Mutating a nanobody against an Acholeplasmataceae nucleotide kinase

The target is a nucleotide kinase from Acholeplasmataceae: MITIVTGKINEGKTTALKLMYHEDKKGDGFIAIKKMDGTNVHSFLATKLSTKEQKVLMLHKNYYSESFISTGKIGPYLINLFTLSWVEKSIEKMIKKKVEPIYLDEIGALELDGHGYDRILNKIIEANLDLIVTTRSDLLEKIKEHYNLKDVKVIEVSR

The starting nanobody, numbered sequentially along its chain, is: QVQLQESGGGLVQAGGSLRLSCAASGSSVSDYIVGWYRQAPGKLRELVAAIFTSGRTHYADSVKGRFTISRDNAKNTVYLQMNSLKAEDTAVYYCNAARKRGNKLNFYWGQGTQVTVSS

A model of the two together, with the target as the first chain:
Amino acid sequence: MITIVTGKINEGKTTALKLMYHEDKKGDGFIAIKKMDGTNVHSFLATKLSTKEQKVLMLHKNYYSESFISTGKIGPYLINLFTLSWVEKSIEKMIKKKVEPIYLDEIGALELDGHGYDRILNKIIEANLDLIVTTRSDLLEKIKEHYNLKDVKVIEVSR
Amino acid sequence: QVQLQESGGGLVQAGGSLRLSCAASGSSVSDYIVGWYRQAPGKLRELVAAIFTSGRTHYADSVKGRFTISRDNAKNTVYLQMNSLKAEDTAVYYCNAARKRGNKLNFYWGQGTQVTVSS
């Protein structure tokens, strides 16, 4: 079963994923944790649910350093190739071991463009494993179309 | 629909204890996943503990063994017993109730209560 948790920005989609994971205590996956510098967003960390291991996936360009290797950007954020590869390899292991549901947070414009998590999402879907993703409500219909999702459970989050 | 009122915060010395209360009105608290969240200055709000409709509980690693969440359905109240308090527990603590009806998941937040742990 594929479940899409949807809602507006900052409406609790990641909180919903965490509650679902901790209630069921099954599966594994990745959530996005925002790191702040005062009132400014510094970065988004990909965080593995089972281990809590974190790596910077997206860094605001104002905090760029030479140690950060980028493979792309979305808005003001630079995307870390090594972190993306780590997430993809981790999920490939989950697929091989039939770990489900697989949680994957913050699916949106990158994936609609064939980037970000698009490749690994297609692999999960092809494996016919239970998948739980978040997406913004204004992208919901585009995400359904992009992955040809016909029989999906949608949970709408609001505050 | 549900309204939440936190109480029990205050100033306490390290090693001390506090009991936070989240009183619900407008709906039965047993129909909700109820969580305690905290937010320290300059940090994002984090889940501290949750009690699910089944009665099962979850705790953040940083508080496991020190904090206990419980529900009293007769008083329509969820509690957070906080023992062995540390300076890093200083935060505004928020109660949240979450309920899924059909395909909608609604969050309801209290206004928060300040907990300050002095050394």

All structures and changes in binding described here are computed predictions, unconfirmed by measurement.

1. As a variant of the starting design, our first template, Phe52Leu with Phe107Met is predicted to be a much weaker binder. In the template, Phe52 in CDR2 rests against His22 and Glu23 on a target helix, while Phe107 in CDR3 sits among the target's Gly12, Thr15, Ala16 and Val157. The variant cannot be placed reliably on the target. Losing the broad aromatic rings may spoil the packing, but the two mutations cannot be judged separately here.

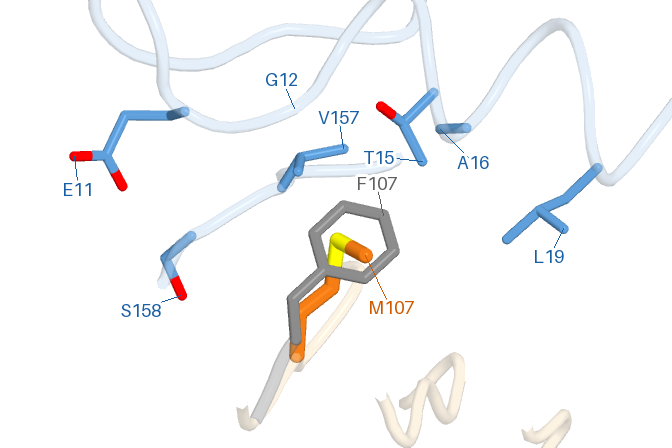
Phe107Met overlaid on the template's pose, with the old side chain in gray, the new one in orange and target residues, including Thr15, Ala16 and Val157, in blue. These views use one predicted model apiece and draw its polar contacts as dashes; the text counts only contacts that most of the models share.

2. Phe107Thr appears highly detrimental to predicted binding, and the template stays. Besides packing with its ring, Phe107 forms a backbone hydrogen bond with the target's Ser158. No dependable binding arrangement emerges with threonine, which is probably too small and polar to cover the surface that the ring occupies.

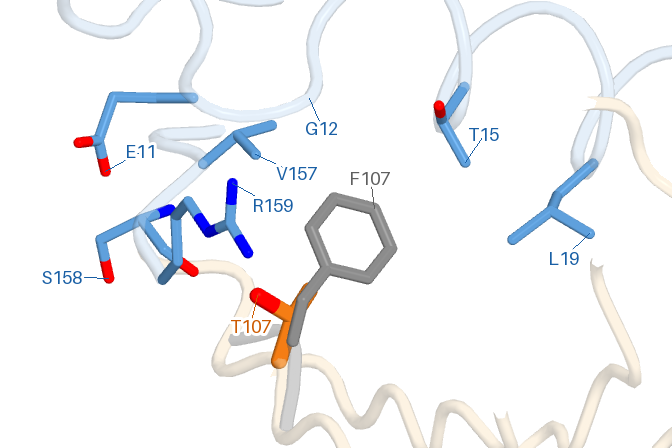
Phe107Thr overlaid on the template's pose, near the target's Gly12, Thr15, Val157 and Ser158.

3. The Thr57Ala variant's modelled grip on the target is about as tight as before. Thr57 in CDR2 only grazes the target's Lys25, and alanine makes no lasting contact. There seems to be little to lose by trimming this side chain, and the mutation is not carried forward.

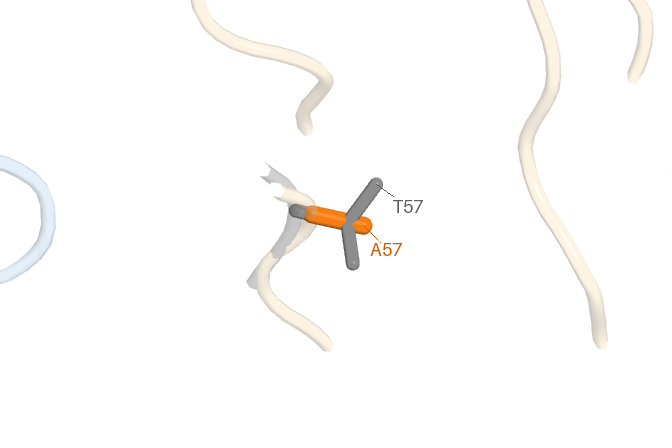
Thr57Ala, with no target residue near enough to be drawn.

4. Combining Phe52Met with Leu105Ile gives a large loss of predicted affinity, so neither is kept. Leu105 in CDR3 touches the target's Ala16 and Val157, and its backbone pairs with Glu156 and Ser158 on a target strand. Isoleucine branches closer to the backbone and might fit poorly there, while methionine removes the ring facing the helix. With no trustworthy model of the complex, either explanation remains possible.

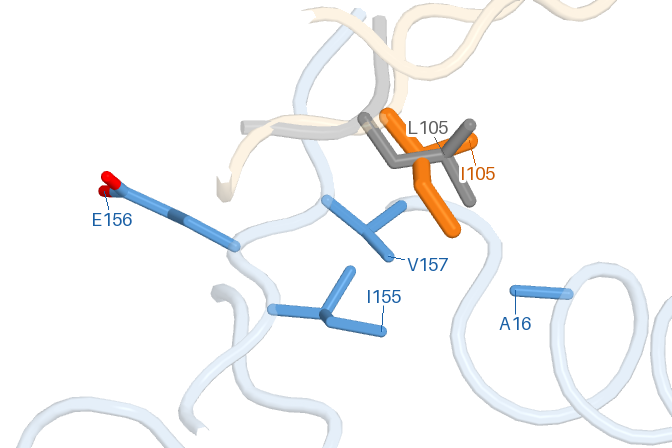
Leu105Ile beside the target's Ala16, Ile155, Glu156 and Val157.

5. In the Arg56Lys and Thr57Ala variant, the computed bond with the target is weaker than in the template, which stays. Arg56 in CDR2 hydrogen bonds to the backbone of the target's His22 and Glu23 and leans on Glu23 and Lys25. Neither new residue holds a steady contact. Since Thr57Ala alone makes little difference, lysine is the likelier cause: it keeps the positive charge near the target's Lys25 without arginine's compensating contacts.

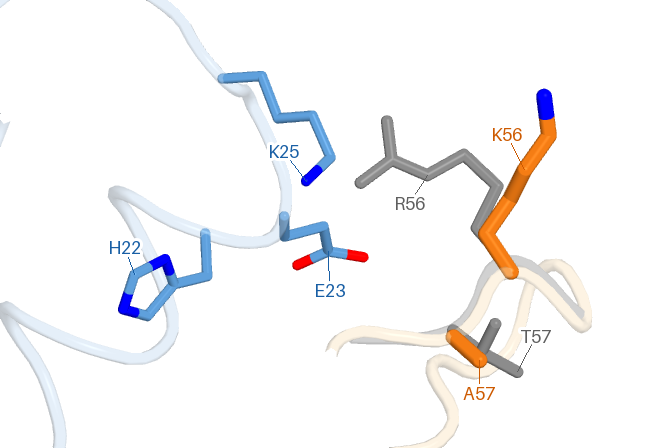
Arg56Lys and Thr57Ala with the target's His22, Glu23 and Lys25.

6. As a variant of the template, Arg56Leu with Thr57Lys is expected to be a roughly equal binder. Leu56 gives up arginine's hydrogen bonds but still lies against the target's Glu23 and Lys25, while Lys57 finds no stable partner. Keeping the packing while removing the charge at position 56 may offset the lost bonds. The template is unchanged.

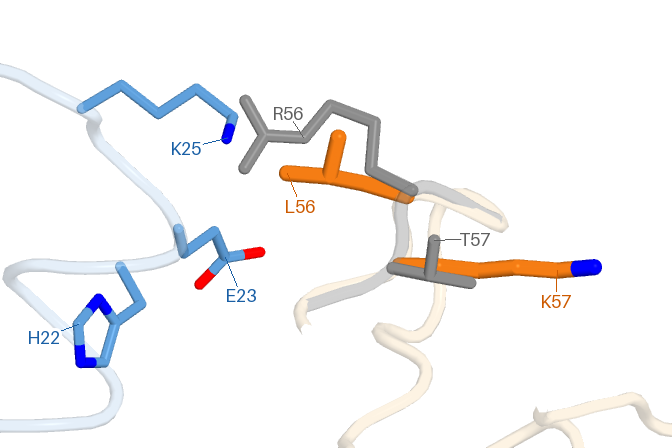
Arg56Leu and Thr57Lys with the target's His22, Glu23 and Lys25.

7. Leu105Ile with Phe107Pro appears severely detrimental to modelled binding and is dropped. Both original residues make backbone hydrogen bonds with the target strand, and the variant has no reliable placement. Proline removes the aromatic ring, restricts the backbone and lacks an amide hydrogen, so it could disrupt both packing and strand pairing. Isoleucine may contribute too.

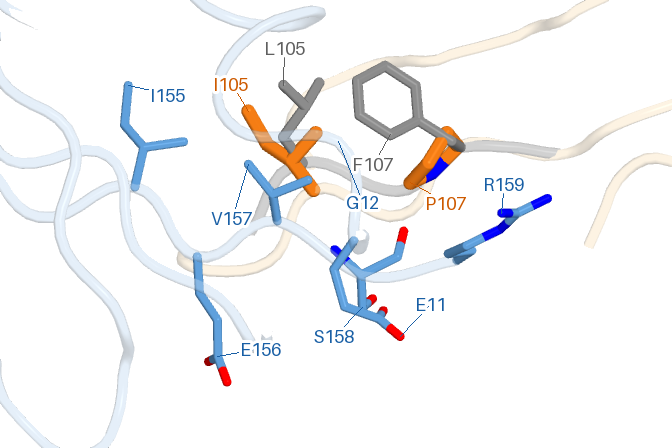
Leu105Ile and Phe107Pro overlaid on the template's pose, near the target's Gly12 and Ile155 through Arg159.

8. Arg56Asn together with Phe107Ile brings a loss of predicted affinity, leaving the template in place. Asn56 loses arginine's hold on the target. Ile107 keeps the backbone bond and much of the packing, but no longer reaches the target's Ala16. In the nanobody framework, Leu47 gains contact with target His22, while Tyr37, Leu44 and Asp61 part from target Thr15, Lys34 and Lys52, respectively. This suggests that the smaller side chains let the whole nanobody shift.

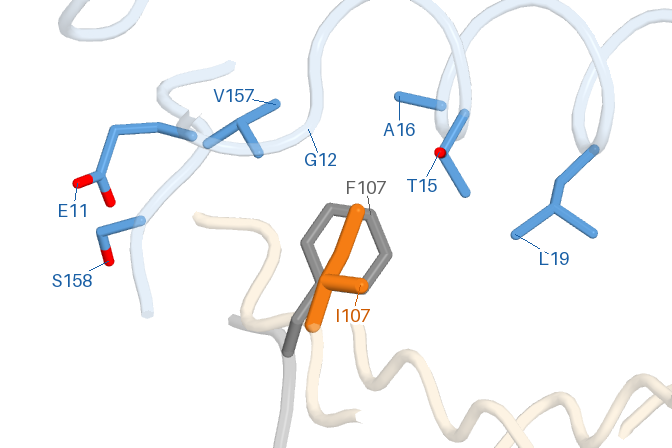
Phe107Ile among the target's Gly12, Thr15, Ala16, Val157 and Ser158.

9. In the Leu105Phe and Asn106Thr variant, the predicted bond with the target is stronger than in the template. Phe105 preserves leucine's packing and backbone bonds and also reaches the target's Leu19 and Ile155. Thr106 only brushes the target's Ser158, to which asparagine donates or accepts a hydrogen bond. Fuller hydrophobic packing between helix and strand plausibly outweighs that loss, although neither mutation is tested alone. This variant becomes the template.

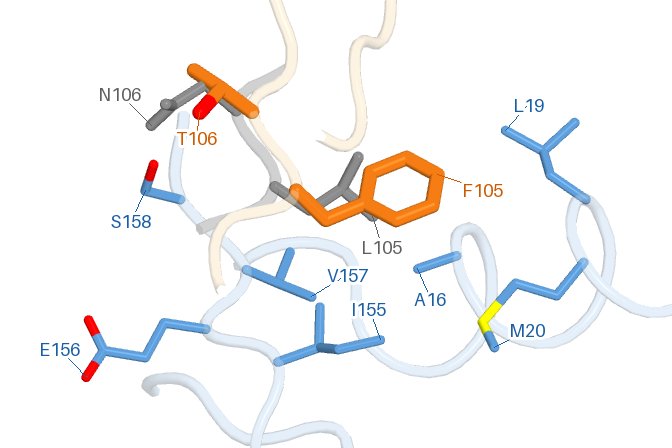
Leu105Phe and Asn106Thr with the target's Ala16, Leu19, Ile155, Val157 and Ser158.

10. As a variant of the new template, Gly102Asn with Phe105Leu is predicted to be a weaker binder and is set aside. Position 102 in CDR3 has no persistent target contact with either residue. Returning to leucine at 105 gives up that position's reach to the target's Leu19 and Ile155, and the nanobody's Ile33 also leaves Leu19, though Phe107 picks it up. This supports a role for the ring at 105, but replacing a flexible glycine could also strain the loop.

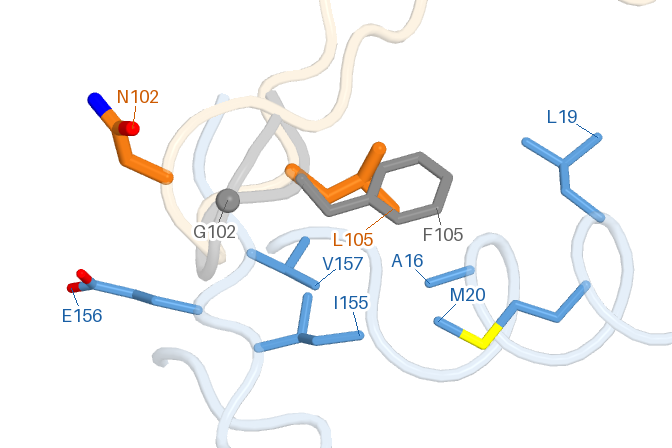
Gly102Asn and Phe105Leu with the target's Ala16, Leu19, Met20, Ile155 and Val157.

11. Ile33Asn with Thr106Val appears strongly detrimental to computed binding, and neither is retained. Ile33 in CDR1 sits against the target's Leu19, whereas asparagine hydrogen bonds to the target's Glu23. Val106, like threonine, hardly meets the target, and Phe105 loses touch with target Ile155. The likeliest reading is that a polar bond at position 33 is a poor substitute for hydrophobic cover over Leu19.

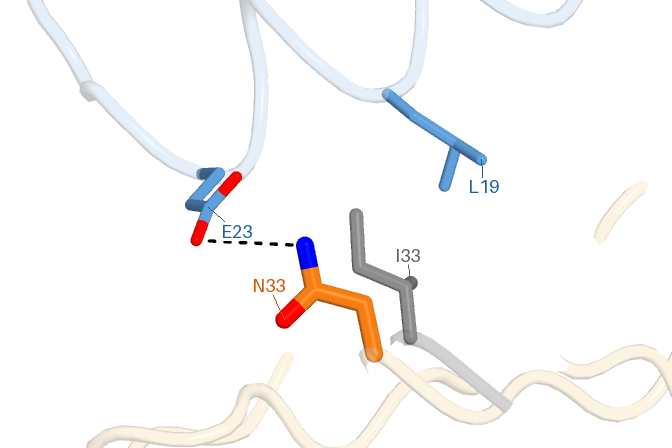
Ile33Asn beside the target's Leu19 and Glu23.

12. The Phe52Leu variant's modelled grip on the target is far looser than before, so Phe52 stays. In this template the ring spans the target's Leu19, His22 and Glu23, and leucine falls short of Leu19. The nanobody's Arg56 and Phe105 also lose some packing, and new contacts, including a hydrogen bond from Thr53 to target Glu23, do not make up the difference. This single mutation suggests that the helix surface needs the breadth of the ring.

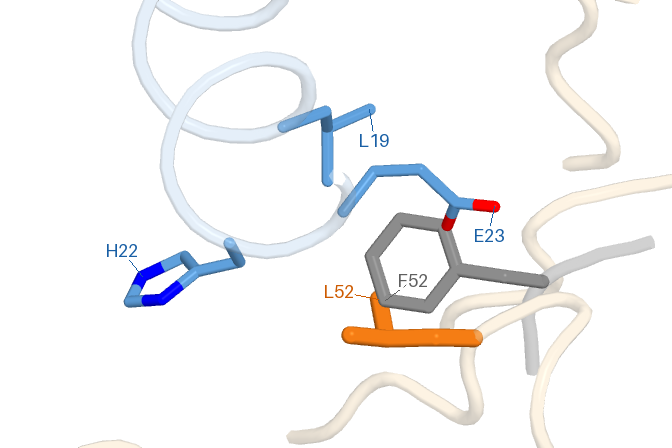
Phe52Leu beside the target's Leu19, His22 and Glu23.

13. His58Leu yields a gain in predicted affinity and joins the template. Both side chains at this CDR2 position lie against the target's His22, and leucine may do so with a smaller cost for shedding water. Elsewhere the changes are mixed: Ile33 gains contact with target Glu23, for example, while Phe105 loses target Ile155. The contacts alone do not clearly explain the gain.

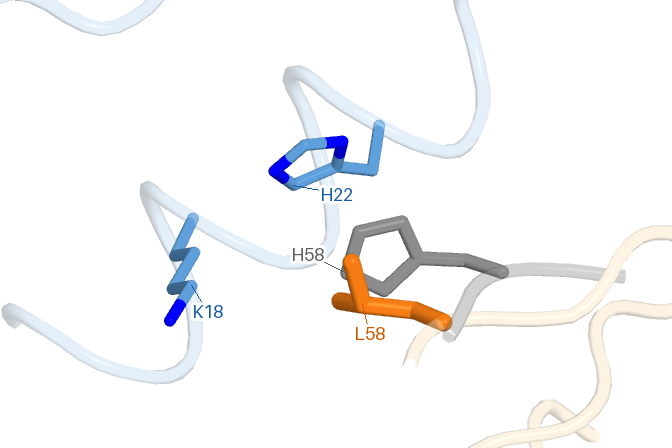
His58Leu beside the target's Lys18 and His22.

14. In the Ile33Phe and Thr106Pro variant, the expected bond with the target is much weaker than in the template, and both mutations are discarded. Ile33 fits against the target's Leu19 and Glu23, where a ring may be too bulky. Thr106 makes little contact itself, but proline could distort the backbone between its strand-pairing neighbours, Phe105 and Phe107. No convincing bound structure is available to distinguish these ideas.

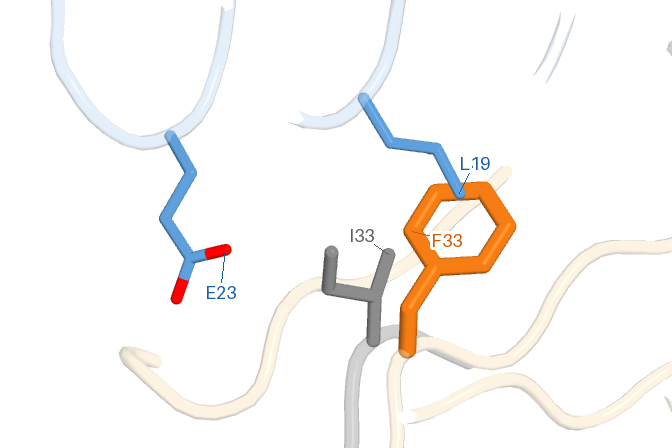
Ile33Phe beside the target's Leu19 and Glu23.

15. With Val34Asn and Lys100Leu, the variant's predicted grip on the target is tighter than before, and both are kept. Lys100 in CDR3 touches the target's Ile155 but carries a positive charge close to its Lys153. Leucine preserves the contact and presumably relieves the repulsion. Position 34 in CDR1 makes no steady target contact before or after, though an indirect effect is possible. The nanobody's Thr53 also settles against target Glu23 and hydrogen bonds to it.

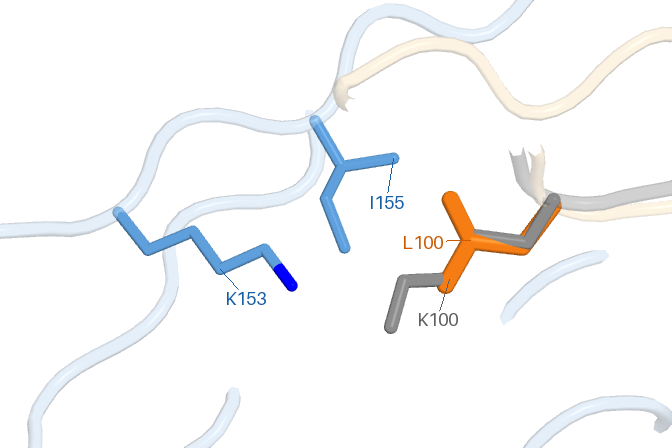
Lys100Leu beside the target's Lys153 and Ile155.

The best design overall carries Val34Asn, His58Leu, Lys100Leu, Leu105Phe and Asn106Thr. It is predicted to bind far better than the starting nanobody, with a confidently modelled interface.

Its sequence is: QVQLQESGGGLVQAGGSLRLSCAASGSSVSDYINGWYRQAPGKLRELVAAIFTSGRTLYADSVKGRFTISRDNAKNTVYLQMNSLKAEDTAVYYCNAARLRGNKFTFYWGQGTQVTVSS

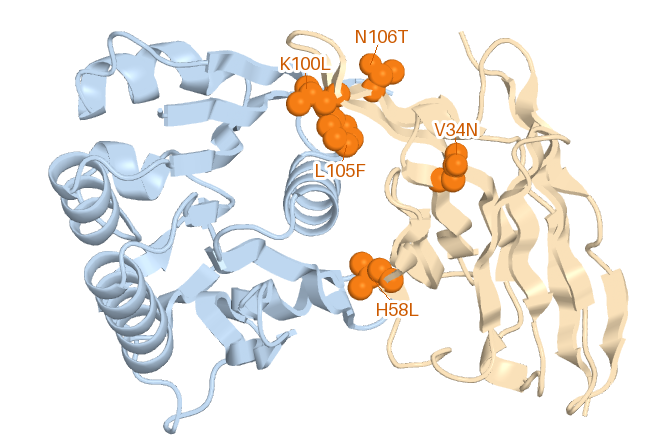
The whole final complex, with the target in pale blue, the nanobody in pale orange and the side chains that differ from the start as orange spheres.

The predictions favor a binder that pairs its CDR3 backbone with the target strand at Glu156 and Ser158 while filling the space between that strand and the neighbouring helix. The nanobody's Asn103, Phe105 and Phe107 supply the backbone bonds, and the two rings cover a largely hydrophobic target surface around Ala16, Leu19 and Val157. Nearby, an uncharged, hydrophobic residue at position 100 seems to suit the target's Ile155 and Lys153.

Along the target helix, from Leu19 to Glu23, the favored binder residues are a compact hydrophobic isoleucine at 33, an aromatic ring at 52 and leucine at 58, with Thr53 adding hydrogen bonds. Position 56 appears to need a side chain that stays in contact, as arginine and leucine do, while position 57 is tolerant. The framework adds packing through Tyr37, Leu44 and Trp109, and a salt bridge from Asp61 to the target's Lys52.

The predictions argue most clearly against shrinking the rings at 52 and 107. Less directly, because the evidence comes from paired mutations, they also disfavor proline in the strand-pairing stretch of CDR3, polar or bulky replacements at 33, and lysine at 56 or 100, close to the target's own lysines.